A phenylalanine on a strand of the target, a GP-PDE domain-containing protein from Bacillales, offered a broad aromatic surface to a 94-residue minibinder. All structures and binding outcomes described here came from computation, not experiment.

Target sequence: MRWPLITAHTGCLNTPPNSIPSVLAGLKAGADLIEVDVRATKDGIVILLHDEHVFTTAYGSRRVRDLTFEELKSLAVNEEIILLEDVLPLIRESNRIINLDVKEDSAVGPMIETVEKYNMRDYAIISGCEKERAAYVKENHRLYQVVLNASARLFETCGADYDTFVRETCGHAISASCSGININYRFCREQLLDYAGRRCLPVLVWTVDETHVMEKYLDMGVHSITSNEVLTLMQLRENRRAGR

Starting binder: SELFKELKKLAEELKKKLQEAVKENDEDKFIKAIEEYAEKHLKIAEEANKTGKLDPKVKFSEEIDGNTISYKIVVKKEPDDSVSVIIRVSGDFN

Co-folded model of the target and the binder:
């Protein structure tokens, strides 16, 4: 059995999130995938940014998607906002995978355009997609691999009825033609892995930063573990590979 | 020192209001809380600029358990001696 892949969460190893240092830190640590947050400006420039809103005294509250890149740069005075295209060559040269956590529907088109411009389709998976966004991406860009973000609201709504949560989550992934399920580790139990695995749906867990939780999900054989503590997770996996 | 205490009080009030807005799934309330905070912060920064030295950069960044809100606050003194308040923020709405 293969041991889980390791995804470096953006901001890993105490680096600034969505920055070149963050990407380089994950790559240097040996992560198999690098995760970044993706938005697009009004003029279609694809940026790495988690924040949805910027407030300034001059403009009030503005959504990032409603600003041109030039406007956004002028408002984000003391912090560099980097482009997706600045990161893609680093991923390609390292022969790793980028996990594109798309934060809003308006970023999907521009993001995919950028990935295609750099011929990076085979180096990318798309996350940040619950049922509706996942279906949209697969209907319009069928060659892209999308992993379904399992719904926290569905988990809460199902409560003690975990069987329904599993069945509905896998149903959403199948109906949207997703390549897997991307899930908060707190919602992931062995029943999900068994059910999803029998339906050819790998399960990716996030964000696991505690050692004993890392060990649990390494031993359960999930597809991927996303962590800020990439070096610790790498060592735990290496120990398991060596202790066969 | 008294300026810093006032800013910390305002930031704690902002944090509480943003958490309430996210819990209620009320984006309008979220934006209103930011605007009210920014107005008060700007007043304080303008007074500090008039009467003393304004720190060229004041950063305030907080993460809330469960990733429900995030924000960063920057105060900037512009070349024309005016003051700007910049807030980058996200809330986890449905």
């Amino acid at each position: 059995m293969r041991w889980p892949l390791i995804t470096a969460h953006t901001g890993c190893l105490n680096t600034p999130p969505n920055s070149i240092p963050s990407v380089l830190a994950g790559l240097k640590a040996g992560a198999d995938l690098i995760e970044v947050d993706v938005r697009a400006t009004k003029d279609g420039i694809v940026i790495l940014l988690h924040d949805e809103h910027v407030f300034t005294t001059a403009y009030g509250s503005r959504r990032v998607r409603d600003l041109t890149f030039e406007e956004l740069k002028s408002l984000a005075v003391n912090e560099e906002i980097i482009l997706l295209e600045d990161v893609l060559p680093l991923i390609r040269e390292s022969n790793r995978i980028i996990n594109l956590d798309v934060k809003e529907d308006s970023a999907v088109g521009p993001m995919i355009e950028t990935v295609e411009k750099y011929n990076m389709r085979d180096y990318a998976i798309i996350s940040g997609c619950e049922k509706e966004r996942a279906a949209y991406v697969k209907e319009n860009h069928r060659l892209y691999q999308v992993v379904l973000n399992a719904s926290a609201r569905l988990f809460e709504t199902c409560g003690a009825d975990y069987d329904t949560f599993v069945r509905e989550t896998c149903g959403h992934a199948i109906s949207a033609s997703c390549s897997g399920i991307n899930i908060n580790y707190r919602f992931c139990r062995e029943q999900l892995l068994d059910y999803a695995g029998r339906r050819c749906l790998p399960v990716l867990v996030w964000t696991v930063d505690e050692t004993h939780v890392m060990e649990k999900y390494l031993d359960m054989g999930v597809h991927s573990i996303t962590s800020n503590e990439v070096l610790t997770l790498m060592q735990l996996r290496e120990n398991r590979r060596a202790g066969r | 020192s008294e300026l810093f205490k006032e800013l910390k009080k305002l930031a704690e009030e902002l944090k509480k209001k943003l958490q309430e807005a996210v819990k209620e799934n009320d984006e309008d309330k979220f934006i209103k809380a930011i605007e009210e905070y920014a107005e008060k912060h700007l007043k304080i920064a303008e007074e500090a600029n008039k009467t003393g030295k304004l720190d060229p950069k004041v950063k305030f960044s907080e993460e809330i358990d469960g990733n429900t809100i995030s924000y960063k606050i920057v105060v900037k003194k512009e070349p024309d001696d005016s003051v700007s308040v910049i807030i980058r923020v996200s809330g986890d709405f449905n």

That phenylalanine, F55, lay against the binder's second helix and second strand. The binder strand ran alongside target residues E52 to T57, pairing with them through backbone hydrogen bonds. Each candidate carried binder mutations and was compared with its parent, the best design up to that point.

## Candidate 1: E27D and S90T

Helical E27 hydrogen-bonded to target H53 and formed a salt bridge with R63, close to the like-charged E52. S90, on the second strand, hydrogen-bonded to the target backbone at H50 and E52. The complex bearing both mutations was predicted to be looser than the parent's. No reliable pose emerged. Aspartate's shorter reach or threonine's extra methyl could have been responsible.

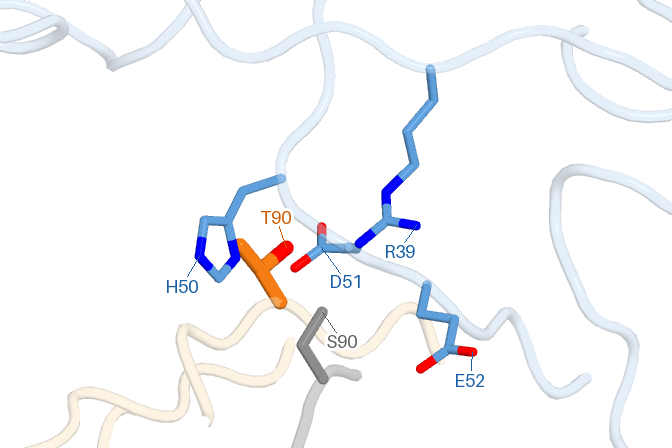
S90T overlaid on the parent's pose near target R39, H50, D51 and E52, with the old side chain gray, the new one orange and target residues blue. Each close-up shows one of several predicted models, with close polar atoms joined by dashes; the description keeps to bonds found in a majority of the models.

## Candidate 2: V85L and S90K

V85 rested against target T57 and paired with its backbone, while S90 bonded to the backbone further along. The variant's predicted affinity sank below the parent's. It could not be placed with confidence, and either larger side chain may have crowded the paired strands.

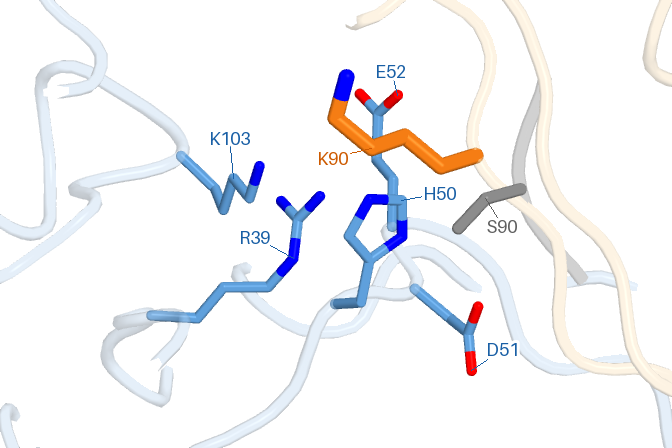
S90K beside target R39, H50, D51, E52 and K103.

## Candidate 3: K76M and S90R

K76, on the binder's first strand, touched target V77, and S90 held the backbone at H50 and E52. One would expect this variant to bind more weakly than the parent. Its position was unresolved. Arginine might seem suited to the target's acidic D51 and E52, but perhaps lacked room, although K76M could also have contributed.

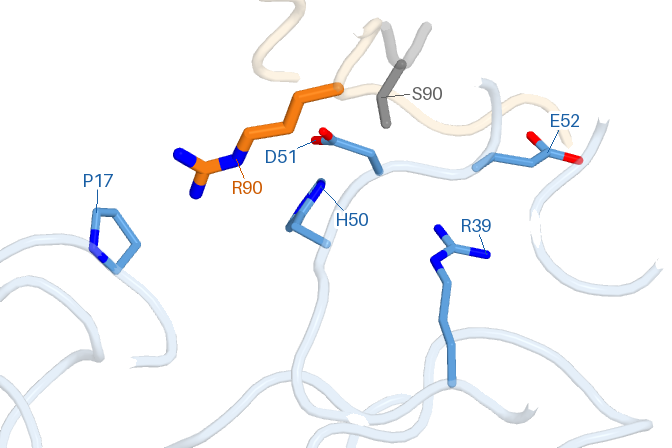
S90R beside target P17, R39, H50, D51 and E52.

## Candidate 4: I31Y and I86V

Helical I31 leaned on target H53, and I86, on the second strand, contacted T56, L75 and V77. Judged against the parent, the pair conferred diminished predicted binding. Without a dependable pose, excess bulk at 31 and lost hydrophobic contact at 86 both remained plausible causes.

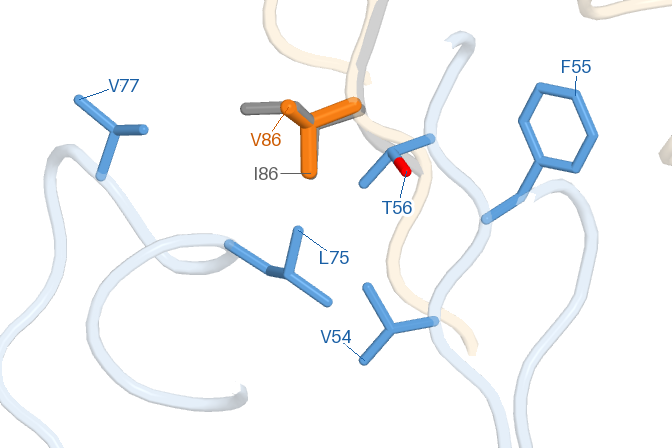
I86V overlaid on the parent's pose near target V54, F55, T56, L75 and V77.

## Candidate 5: S90E

This candidate changed only the serine bonded to the target's H50 and E52 backbone. S90E was predicted to disfavor binding, and no convincing complex formed. Glutamate probably cost a hydrogen-bond donor while bringing bulk and negative charge toward target D51 and E52.

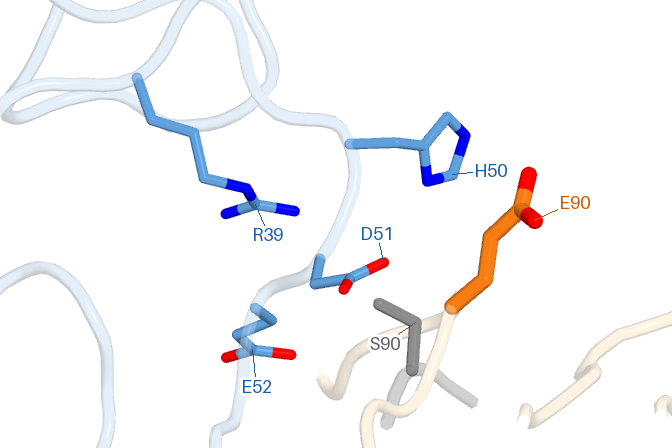
S90E beside target R39, H50, D51 and E52.

## Candidate 6: S90K and N94S

Along with S90 and its backbone bonds, this candidate altered the terminal N94, which touched target R153. The modelled complex was looser than the parent's, and its arrangement uncertain. Lysine at 90 had now accompanied a decline with different partners, which cast suspicion on it without isolating it.

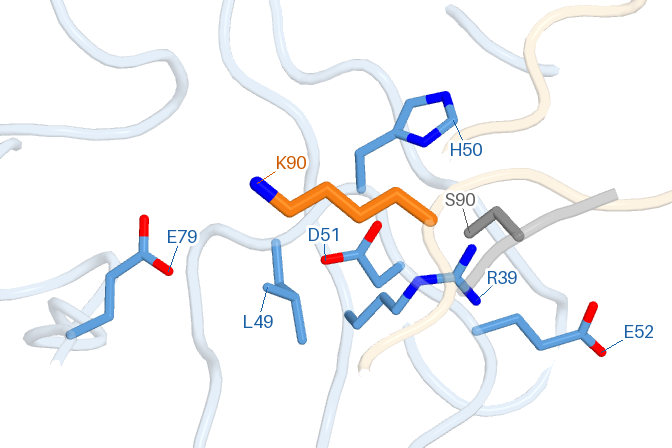
S90K overlaid on the parent's pose near target R39, H50, D51 and E52.

## Candidate 7: K76L and I87T

K76 contacted target V77, while I87 paired with the backbone of F55 and lay against its side chain. Predicted affinity fell below the parent's, with no trustworthy pose. A polar threonine would cover the aromatic ring less well, though the leucine's share was unknown.

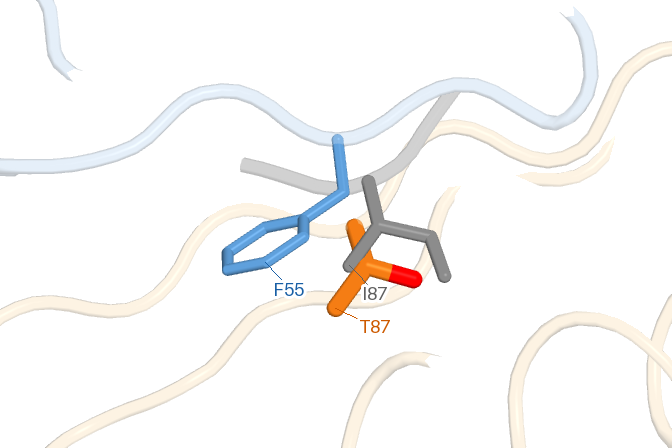
I87T beside target F55.

## Candidate 8: K76W and N94W

K76 and N94 touched target V77 and R153, respectively. The double tryptophan variant would be expected to bind more weakly than the parent. It found no settled placement, perhaps because one or both large rings fitted poorly.

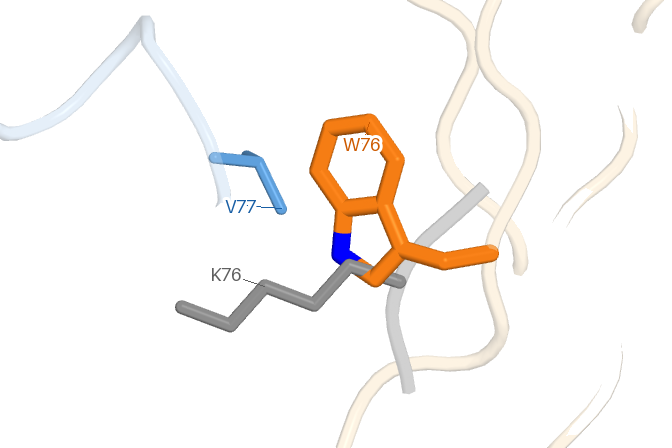
K76W beside target V77.

## Candidate 9: E35A

E35, in the second helix, lay against target F55. Relative to the parent, E35A conferred essentially no change in predicted binding. Alanine still touched F55, suggesting that this contact needed no carboxylate, while binder N94 lost its contact with target R153. The mutation was not retained.

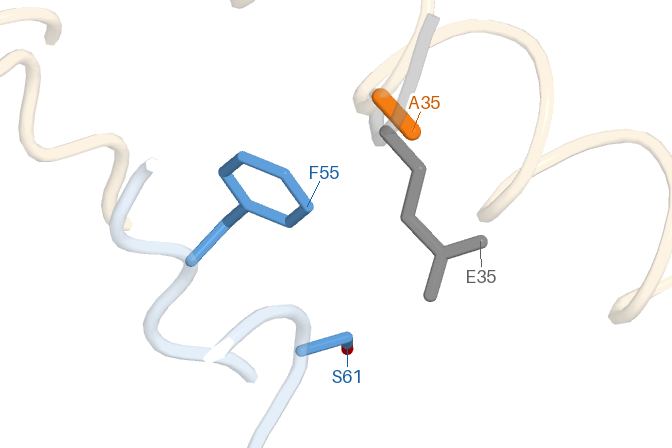
E35A beside target F55 and S61.

## Candidate 10: I87L

I87 met target F55 through both backbone and side chain. Its replacement by leucine disfavored binding in the prediction and left no credible pose. As the two residues are isomers, shape probably mattered: isoleucine's β-branch favors a strand and may have fitted the ring better.

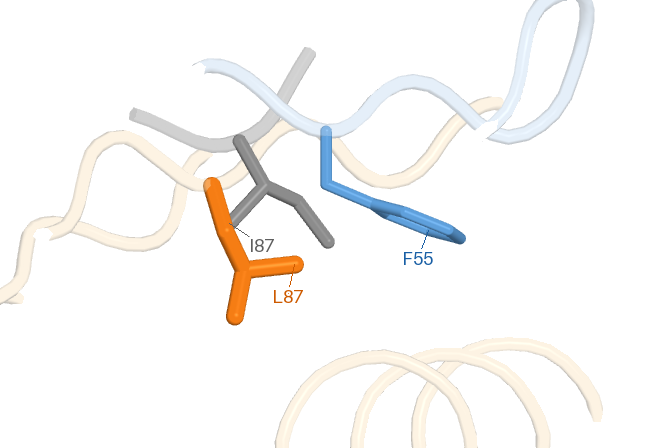
I87L beside target F55.

## Candidate 11: R88M and V89G

On the second strand, R88 formed salt bridges with target D51 and E79. V89 paired with the backbone of E52 and H53 and touched the histidine. The complex bearing both mutations was predicted to be tighter than the parent's, and this candidate became the new parent.

M88 nestled against target L49, D51, V54 and V77. G89 kept the backbone bond to H53, and binder E35 gained a hydrogen bond to target S61. Burying methionine among mostly hydrophobic neighbors may have outweighed the lost salt bridges, but neither mutation was tested alone.

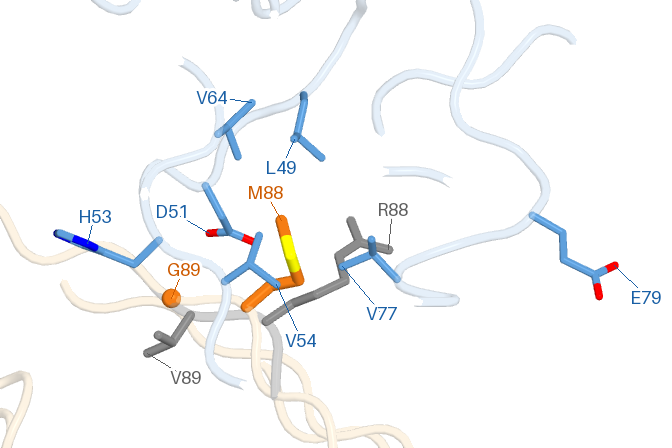
R88M and V89G among target L49, D51, H53, V54, V77 and E79.

## Candidate 12: E35K and L42G

E35 now contacted target F55 and hydrogen-bonded to S61, while L42, on the same helix, rested on T57. The variant's computed affinity sank far below the parent's, and no pose could be trusted. Alanine had been tolerated at 35 in the earlier parent, so the charge reversal or the loss of leucine's packing and helix support seemed likelier causes than simply losing glutamate.

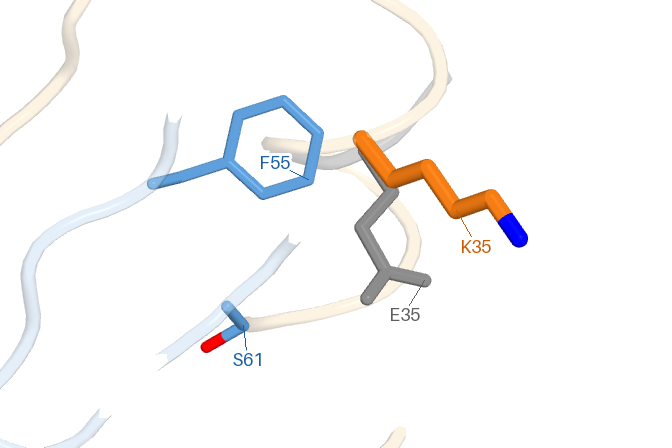
E35K beside target F55 and S61.

## Candidate 13: K76Y and V85S

Binder K76 only grazed target A76, and V85 paired with the backbone of T57. One would expect this variant to bind far more weakly than the parent. Y76 merely brushed target V77 and N78, and S85 made only faint contact with F55, T56 and T57. The binder's E35 bond to S61 and M88 contact with L49 also disappeared. Losing the strand-favoring valine may have loosened the pairing, though tyrosine could have shared the blame.

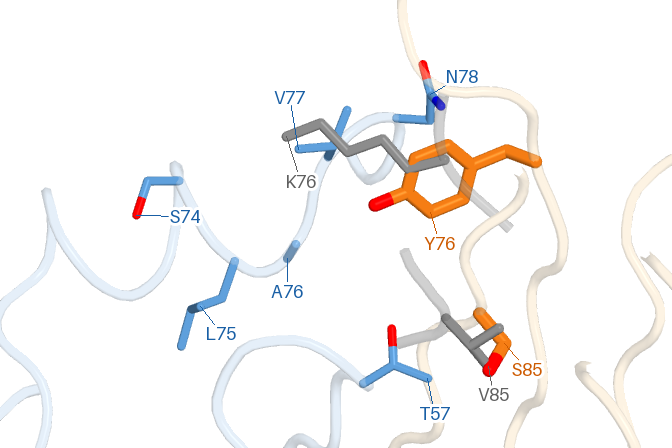
V85S and K76Y near target T57, L75, A76, V77 and N78.

## Candidate 14: A38G and E39M

In this parent, neither helical residue touched the target consistently. Together, the mutations conferred improved predicted binding, and both were carried forward. G38 and M39 only skimmed target F55 and T57, but binder V85 gained contact with target T57, and I86 with V77. The helix may have settled in a way that helped the strand, although such slight direct contacts explained little.

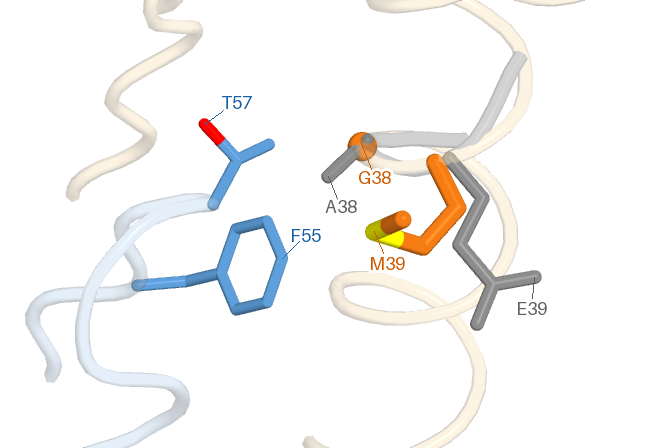
A38G and E39M beside target F55 and T57.

## Candidate 15: K72T and S90N

K72, on the first strand, hydrogen-bonded to target N78, and S90 to the backbone of E52. The pair was predicted to disfavor binding relative to the parent.

The binder shifted. T72 touched target E80, while N90 hydrogen-bonded to N18 and the backbone of P17 and H50. Binder K57 gained a salt bridge with target E80 and M39 reached T57, but E27 lost its hold on H53. The new contacts apparently did not repay the displacement.

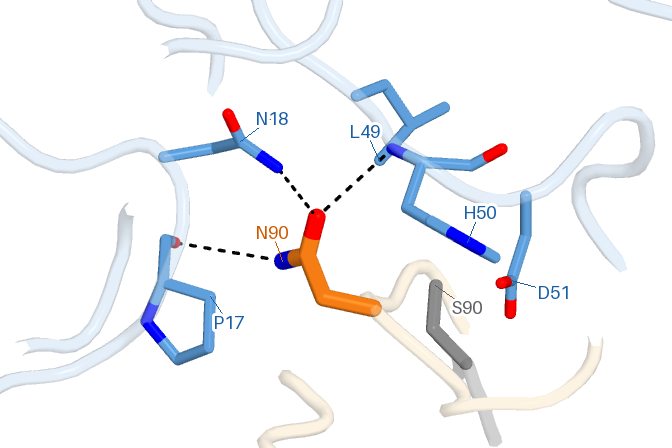
S90N near target P17, N18, H50 and D51, with the parent overlaid on the new pose.

## Candidate 16: V85L and G89K

V85 hydrogen-bonded to and rested on target T57, and G89 paired with the backbone of E52 and H53. The resulting complex was predicted to be far looser than the parent's, with no reliable geometry. A long lysine or a leucine lacking valine's β-branch could have disturbed the strand pairing.

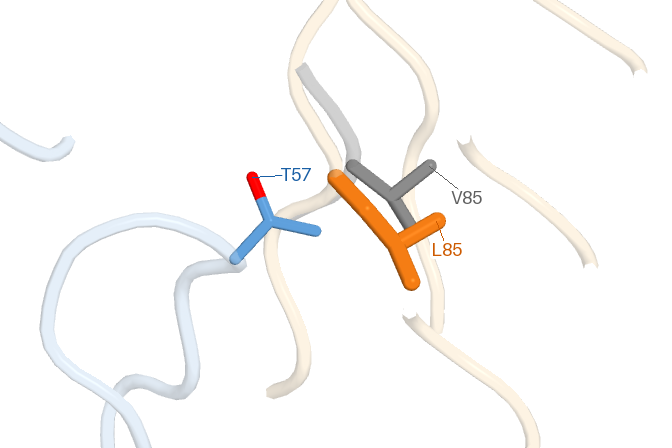
V85L beside target T57.

## Candidate 17: G89S

G89 met target E52 and H53 through backbone hydrogen bonds alone. With serine there, predicted affinity rose above the parent's, and the mutation was kept.

The same backbone bonds persisted. Binder M39 settled against target T57, and K72 exchanged its N78 bond for a salt bridge with E79, while F30 lost contact with H53 and I86 with V77. Serine may have steadied the strand with little added bulk, but its own contacts did not explain the gain.

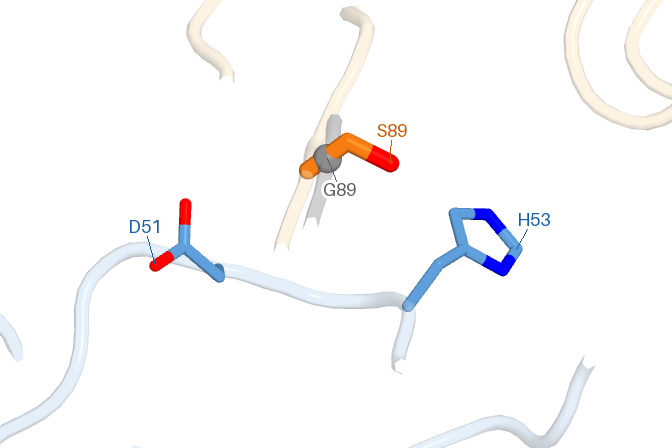
G89S beside target D51 and H53.

## The final design

Candidate 17 was the best overall, differing from the start by A38G, E39M, R88M and V89S. It was predicted to bind far better than the starting design, through a confidently modelled interface.

Final binder: SELFKELKKLAEELKKKLQEAVKENDEDKFIKAIEEYGMKHLKIAEEANKTGKLDPKVKFSEEIDGNTISYKIVVKKEPDDSVSVIIMSSGDFN

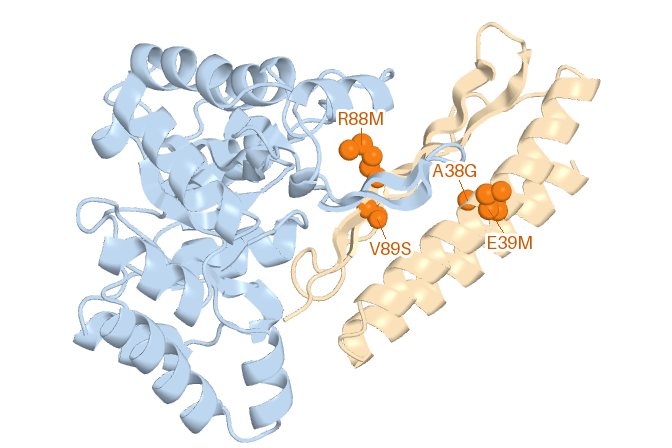
The final complex, with the target pale blue, the binder pale orange and side chains that differ from the start as orange spheres.

## What the predictions favored

The predictions favored a binder strand, residues 85 to 90, paired with the target backbone from E52 to T57. Its preferred side chains were β-branched V85 and I87 against target T57 and F55, methionine at 88 against L49 and V54, and small serines at 89 and 90. The helix supplied hydrophobic cover, with I31 on target H53, I34 on F55, and M39 and L42 on T57. Polar links ran from binder E27, E35 and K72 to target H53, S61 and E79, respectively.

The clearest changes to avoid were leucine at 87 and glutamate at 90, each unfavorable alone. Every other replacement of S90, and every replacement of K76 or V85, also accompanied weaker predicted binding, as did lysine at 89 and E35K with L42G, but these were tested only in pairs.